The target is riboflavin kinase from Rikenellaceae.

Target sequence: MVHKIRGKVVRGNSIGRKLGFPTANIPVAAEMPVQDGVYAAEVRVGGALYRAMVNIGTRPTVGDGAGRFAEANLFGFDGDIYGEPVAIFLLGYIRPERRFAGLDELRRQLADDRLAVIKYFNNVGL

Starting minibinder sequence: SLEERVRRLSREEKKELAIFFYRNFDAGRISKEVYRKALEIFKRAGVDPEAYEFGKEFLKRMQ

Predicted structure:
């Protein structure tokens, strides 16, 4: 089953703008029947479809302590999607959420995640 | 060393790592201490000085 998430990219904070890629956070209903974690996905924005790595998870919000969000990292995208309507199609589950103790662990995880997503898409014949 | 590994990354890989690092910090998946240490390594490895500066400001606001 392919789960679809629609929404507009919300601004996480002003820090994201300085990177030139705002955090692509889209609210997700707490009861949506998907596992939290990292997925191979496709994201539609601006009439184009991009392969992506999407994290579904909980993060701190003002007021109630936490909210559920989809965070998208689009492959081959070089633009600003803040405020743009997007559709996320969750395709393959890669791993559960993790916390990280240091930069080297994060660096290795990014490399592993990229390879896993690439392998997913190669296995589906793309 | 970790600094050397980061320095050898391509410009695009450095950018991707900095974005990934920021996203994980903003989502609460790394601690303030890890974030601060990583920003120092980014600076020494020649990764975007604005990433370092905005990280310092972000930490001040997270009390």
């Amino acid at each position: 089953m392919v789960h679809k998430i629609r929404g507009k990219v919300v601004r996480g904070n002003s820090i994201g703008r300085k990177l030139g890629f705002p955090t692509a956070n889209i609210p997700v209903a707490a009861e949506m029947p998907v596992q939290d974690g990292v997925y191979a996905a496709e994201v539609r924005v601006g009439g184009a479809l991009y392969r992506a790595m999407v994290n579904i998870g909980t993060r701190p919000t003002v007021g109630d302590g936490a909210g559920r969000f989809a965070e998208a990292n689009l492959f081959g995208f070089d633009g600003d999607i803040y405020g743009e309507p997007v559709a996320i199609f969750l395709l393959g589950y890669i791993r559960p959420e993790r916390r990280f103790a240091g930069l080297d662990e994060l660096r290795r995880q990014l490399a592993d995640d990229r390879l896993a997503v690439i392998k997913y898409f190669n296995n589906v014949g793309l | 060393s970790l600094e050397e590994r980061v320095r050898r990354l391509s410009r695009e890989e450095k950018k991707e790592l900095a974005i990934f690092f920021y996203r994980n910090f903003d989502a609460g998946r790394i601690s303030k201490e890890v974030y601060r240490k990583a920003l120092e390594i980014f600076k020494r490895a020649g990764v975007d000085p604005e990433a370092y500066e905005f990280g310092k400001e972000f930490l001040k606001r997270m009390q």

All structures and binding outcomes here are computed predictions, untested by experiment.

Relative to the starting design, the replacement I19K is predicted to bind far worse. Ile19, on the binder's second helix, rests against the target's Phe21, and with lysine there the binder has no reliable placement. Presumably a positively charged side chain is a poor neighbour for this patch of the target.

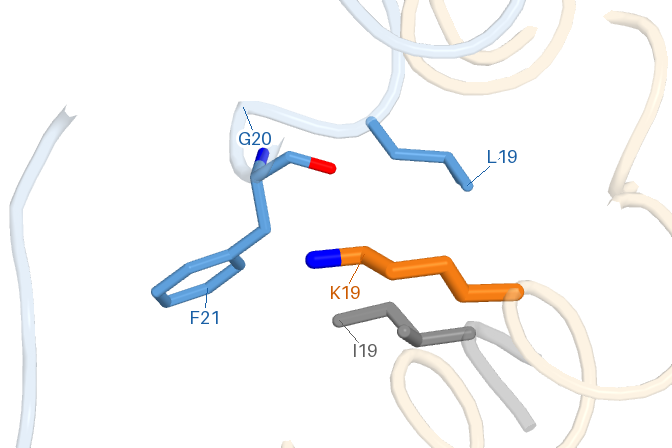
I19K laid onto the earlier pose, with the old side chain gray, the new one orange, and target Leu19, Gly20 and Phe21 blue. Dashes in these pictures mark polar contacts in a single prediction; the discussion ignores those that don't recur across predictions.

After R29S, predicted binding deteriorates sharply. Arg29, in the loop after the binder's second helix, forms salt bridges with target Glu71 and Glu97 and a hydrogen bond to target Asn55, while its backbone pairs with that of target Phe100. Serine is neutral and much too short to span that distance to the glutamates, which may be why no convincing complex emerges.

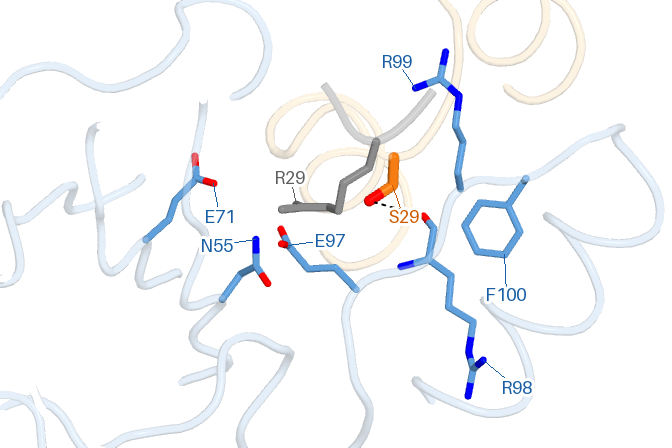
R29S with target Asn55, Glu71, Glu97 and Phe100.

Carrying F42N, the binder is expected to bind about as well as the starting design, which stays the best design so far. Phe42, on its third helix, touches target Leu103, whereas asparagine finds no lasting partner. Binder Lys15 also leaves target Phe21, and binder Arg23 leaves target Asn73. These contacts appear to be dispensable here.

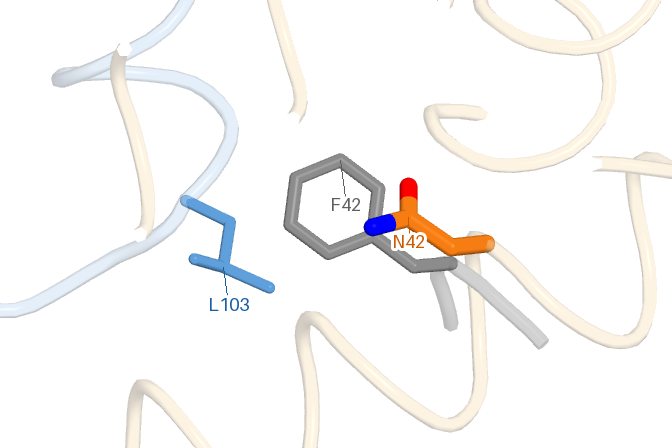
F42N beside target Leu103.

Following R29K, the complex is predicted to be much less stable. Lysine keeps the positive charge that faces target Glu71 and Glu97, yet the binder can no longer be placed with confidence. I infer that charge is not enough: arginine's flat guanidinium reaches farther and donates hydrogen bonds across a wider front than lysine's amine.

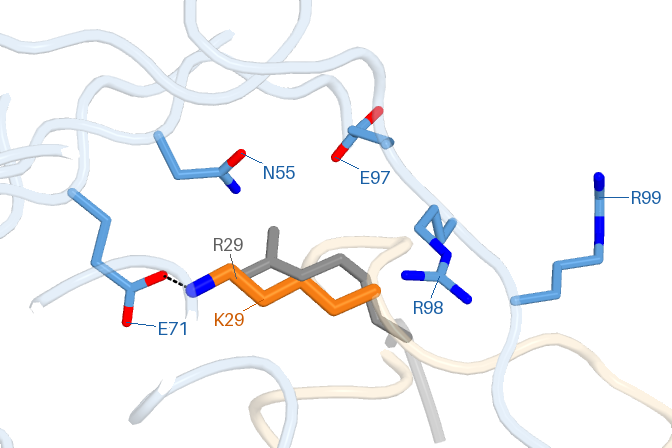
R29K among target Asn55, Glu71 and Glu97.

The F20L mutant looks like a large step backward in the prediction. Phe20, on the binder's second helix, lies against Leu106 and Leu110, a turn apart on a target helix. Leucine is also hydrophobic, but leaves the docking uncertain, so this surface probably needs the breadth of the ring.

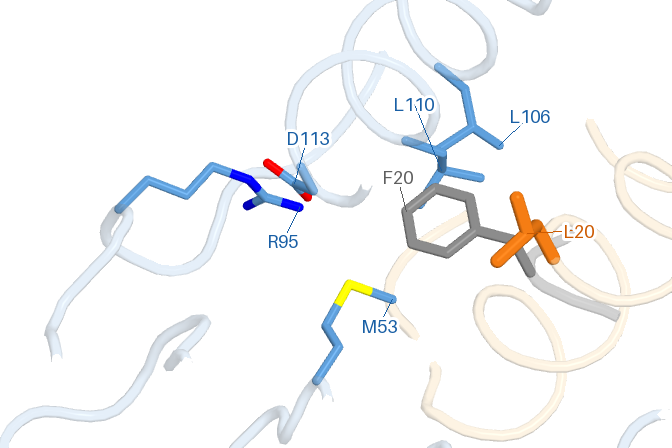
F20L with target Met53, Arg95, Leu106, Leu110 and Asp113.

Compared with the best design so far, I41D is expected to bind far worse. Ile41, on the binder's third helix, helps cover target Leu103, and the aspartate variant has no well-defined binding mode. Pressing a carboxylate against a leucine would strip away its water and offer no polar partner in return, a likely source of the penalty.

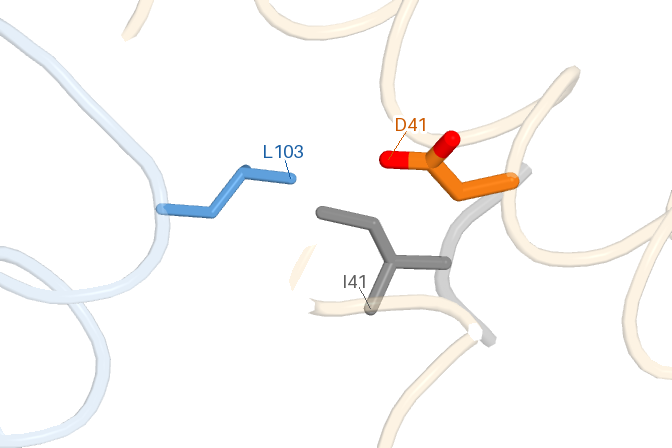
I41D next to target Leu103.

Modelled binding falls off steeply after D26L. Asp26, near the end of the binder's second helix, hydrogen-bonds to target Asn13 and pairs with the charge of target Arg59. Leucine can do neither, and no trustworthy arrangement of the complex remains, suggesting that this part of the target needs a polar partner.

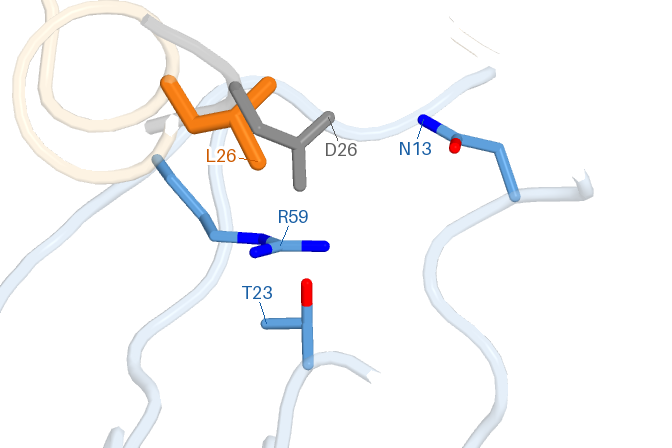
D26L laid onto the earlier pose, with target Asn13, Thr23 and Arg59.

With A51L, the design is predicted to be a stronger binder, and it becomes the best design so far. Neither alanine nor leucine at this position on the fourth helix keeps in touch with the target. Elsewhere, binder Tyr22 loses its hydrogen bond to target Asn13 and binder Ala38 parts from target Leu103, so the contacts do not explain the gain. Better packing within the binder is one possibility.

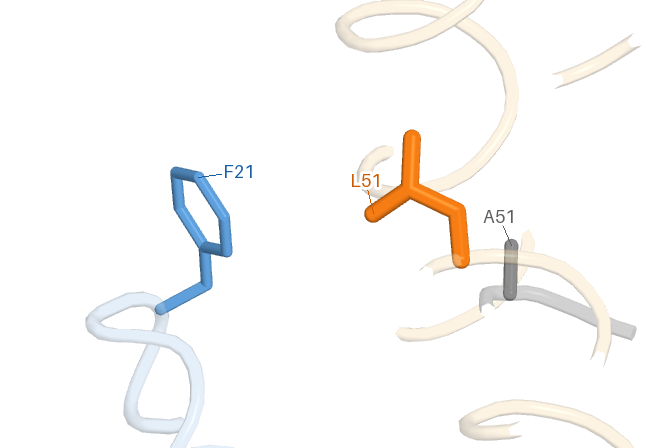
A51L and target Phe21, with the old binder laid onto the new pose.

Following F54P, made with A51L in place, the computed complex is far less stable. Phe54, on the binder's fourth helix, sits against target Ile15 and Leu19; with proline, the binder finds no dependable position. Proline removes the aromatic ring and also lacks the backbone NH that a helix relies on, and I suspect that the damage to the helix matters most.

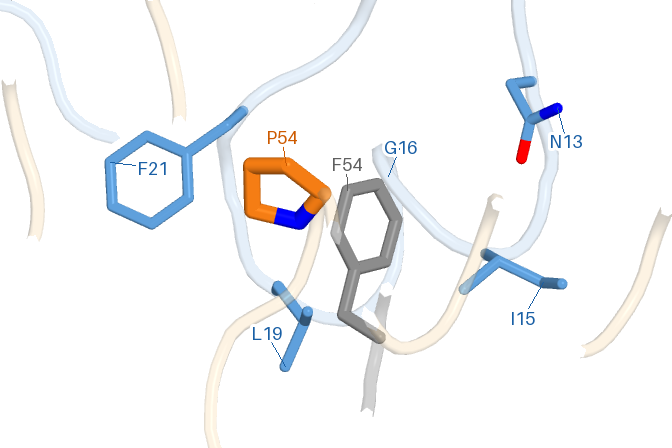
F54P laid onto the earlier pose, with target Ile15, Gly16, Leu19 and Phe21.

Frankly, the R29Y mutant looks like a major setback for predicted binding. In the best design so far, binder Arg29 bridges to target Glu71 and Glu97 and keeps its backbone bond to target Phe100, despite the nearby positive charge of target Arg59. Tyrosine gives no credible docking, probably because a rigid, neutral ring cannot satisfy the acidic site.

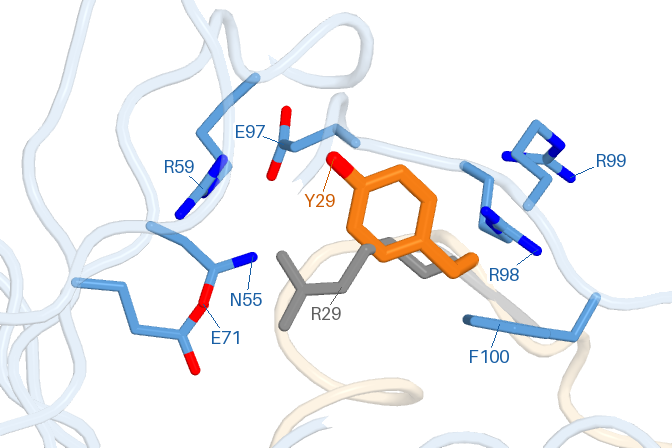
R29Y laid onto the earlier pose, with target Arg59, Glu71, Glu97 and Phe100.

Relative to the best design so far, L9M is predicted to bind better, and it is carried forward with A51L. Leu9, in the loop between the binder's first two helices, has no persistent contact with the target, but methionine lies against target Arg107. Binder Phe54 also picks up target Phe21. The longer, unbranched side chain seems to reach a surface that leucine misses, and arginine offers a nonpolar stem well suited to such packing.

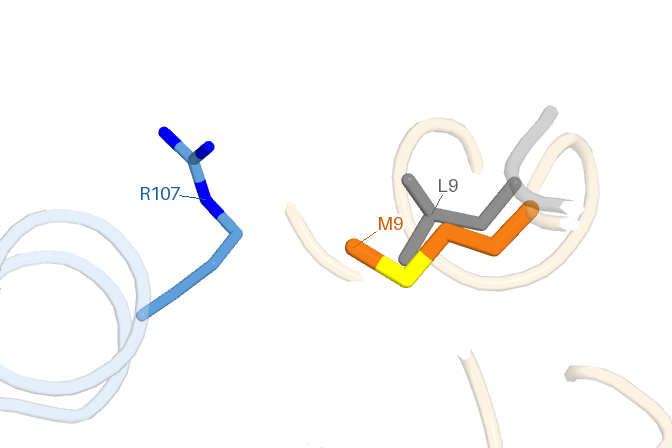
L9M beside target Arg107.

Predicted binding remains comparable after F54A, and the replacement is not kept. Binder Phe54 covers target Ile15, Gly16, Leu19 and Phe21, of which alanine retains only Leu19, and binder Glu50 loses its own contact with that leucine. New contacts may compensate: binder Tyr22, Ala38 and Phe58 meet target Gly16, Leu103 and Ile15, respectively. That helix-friendly alanine is tolerated supports the idea that proline's problem lies in the backbone.

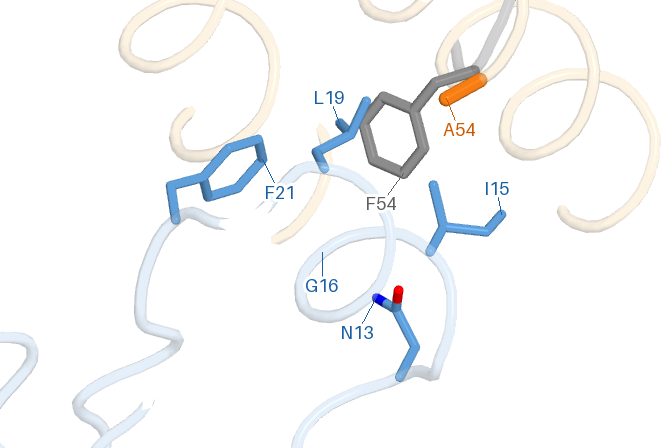
F54A with target Ile15, Gly16, Leu19 and Phe21.

Carrying N24M, the design is expected to be a much weaker binder. Asn24, on the binder's second helix, is tucked against target Leu106. A hydrophobic side chain might seem a natural match, but the methionine variant cannot be positioned reliably. There may be too little room for it, or the amide may help shape the binder locally; the contacts do not settle which.

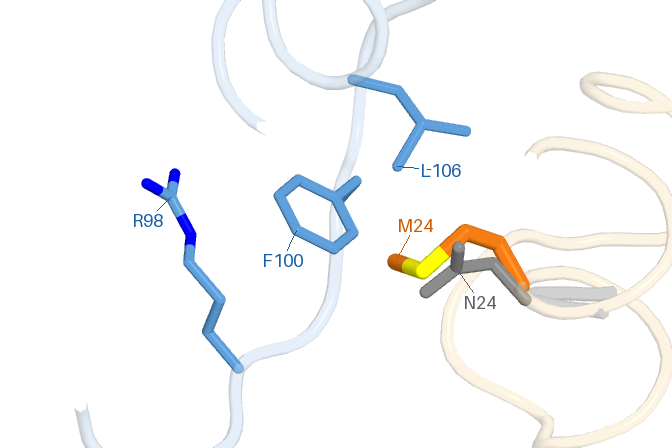
N24M laid onto the earlier pose, with target Arg98, Phe100 and Leu106.

Following I19Q, the modelled complex is about equally stable, so the binder keeps Ile19. Glutamine preserves the contact with target Phe21 and adds a hydrogen bond to the backbone of target Gly20, which perhaps just repays the cost of partly burying an amide. A polar residue is therefore tolerated here, hinting that lysine's difficulty is its charge, although I19K was made on a different background.

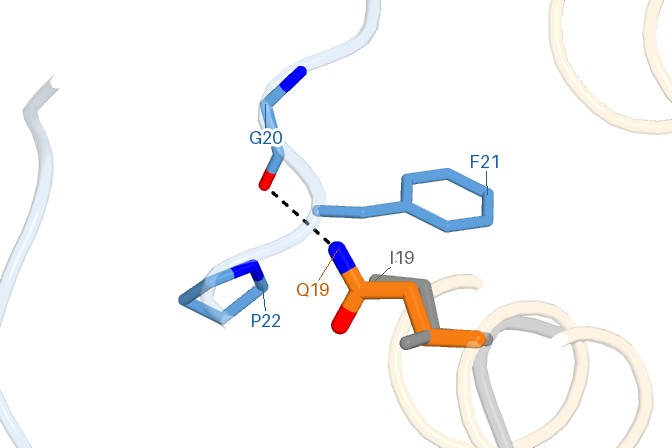
I19Q alongside target Gly20, Phe21 and Pro22.

The F54Y mutant looks like a wash in the prediction, and it is set aside. Of the target residues under binder Phe54, tyrosine holds on to Ile15 and gives up Gly16, Leu19 and Phe21. Meanwhile binder Tyr22 gains target Ile15, and binder Ala38 regains target Leu103. As with alanine, the interface seems to adjust around a residue compatible with the helix.

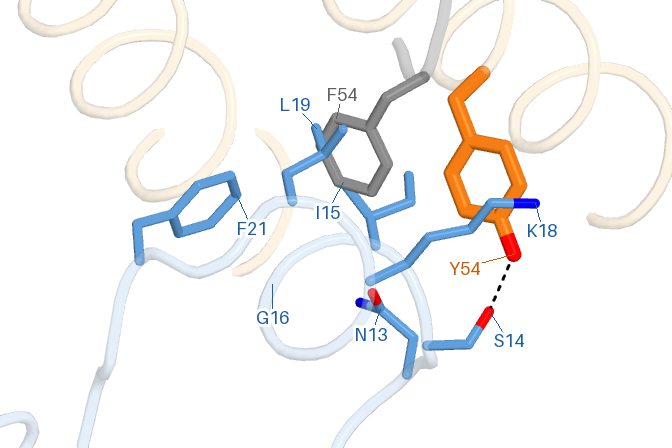
F54Y with target Ile15, Gly16, Lys18, Leu19 and Phe21.

Against the best design so far, R29M is predicted to bind far worse. Methionine mimics the long stem of binder Arg29 but cannot form its salt bridges with target Glu71 and Glu97, and the binder's placement becomes uncertain. The backbone bond to target Phe100 is in principle open to serine, lysine, tyrosine and methionine alike, so their shared outcome points to the guanidinium group.

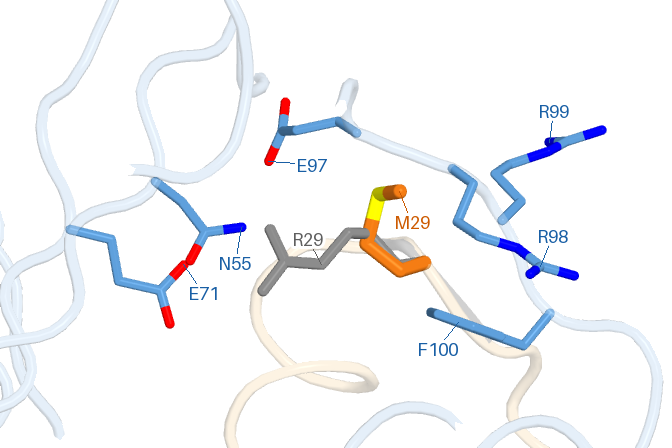
R29M laid onto the earlier pose, with target Asn55, Glu71, Glu97 and Phe100.

After F21T, predicted binding improves greatly, and the replacement joins A51L and L9M in the best design so far. The binder's Phe21, on its second helix, contacts target Leu103 and Leu106, while threonine touches only Leu106. Binder Leu17 now reaches both leucines, and binder Asn24 settles against target Phe100. In exchange, binder Glu16, Val34 and Glu50 lose their packing with target Leu110, Leu103 and Leu19, respectively. My reading is that the bulky ring crowds its neighbours, and a smaller residue lets them fit the target helix more closely.

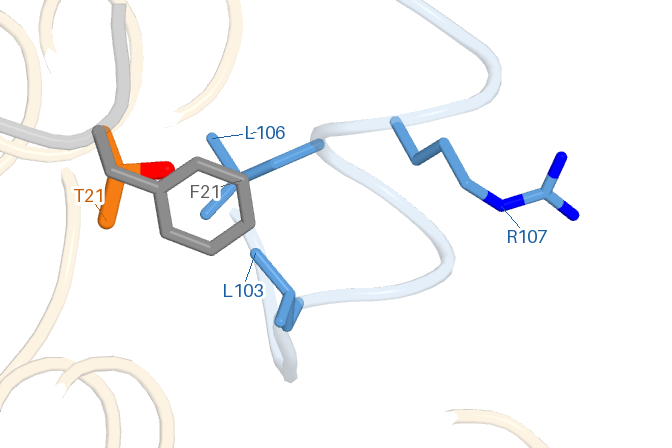
F21T facing target Leu103, Leu106 and Arg107.

With R23Y, the design is predicted to be a weaker binder than the best design so far, and the arginine stays. Arg23, on the binder's second helix, hydrogen-bonds to target Thr23 and Asn73 and leans on the latter. Tyrosine keeps a hydrogen bond to target Thr23 and lies against it and target Phe21, but abandons Asn73, while binder Leu17 slips off target Leu106. The new ring contacts apparently do not make up for those losses.

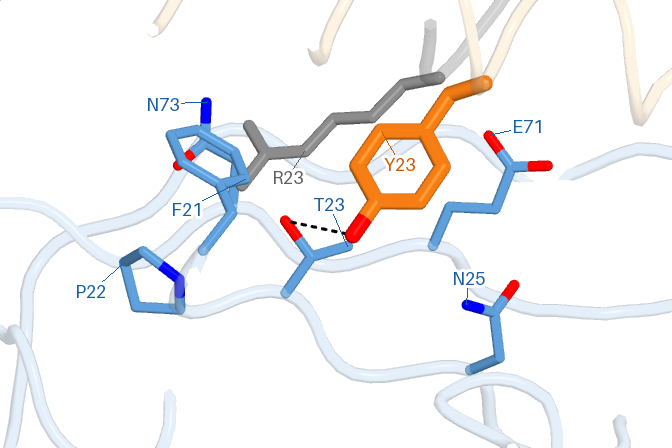
R23Y with target Phe21, Thr23 and Asn73.

The best design overall carries L9M, F21T and A51L, and is predicted to bind far better than the starting design, with a confidently modelled interface.

Its sequence is: SLEERVRRMSREEKKELAIFTYRNFDAGRISKEVYRKALEIFKRAGVDPELYEFGKEFLKRMQ

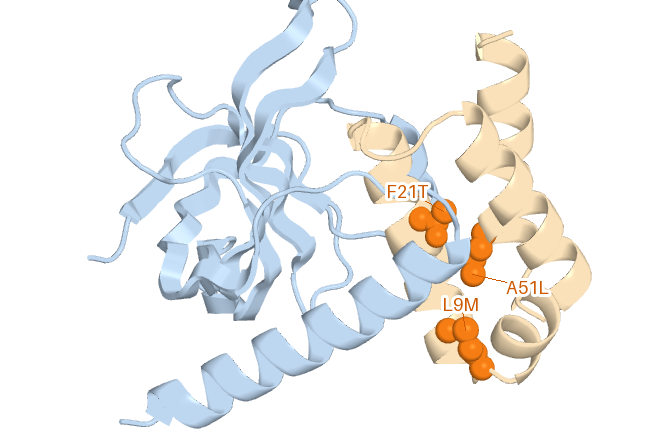
The whole final complex, with the target pale blue, the binder pale orange, and the side chains changed by L9M, F21T and A51L as orange spheres.

For this target, the predictions favor a close hydrophobic fit around the helix bearing its Leu103, Leu106 and Leu110. The binder supplies that with Leu17, an aromatic ring at position 20 and a nonpolar side chain at 41. Beside them, compact residues do better, with threonine preferred to phenylalanine at 21 and asparagine to methionine at 24. Methionine at binder position 9 extends the packing to target Arg107, and leucine at 51 is favored without a direct contact to explain it.

The predictions also favor specific polar partners: binder Arg29 for target Glu71 and Glu97, binder Asp26 for target Asn13, and binder Arg23 for target Thr23 and Asn73. There is more latitude at binder position 19, which accepts glutamine, at 42, which accepts asparagine, and at 54, which accepts alanine or tyrosine. The changes to avoid in the binder, on this computed evidence, are giving up Arg29 even for lysine, shrinking Phe20 to leucine, making position 26 hydrophobic, and placing lysine at 19, tyrosine at 23, aspartate at 41 or proline at 54.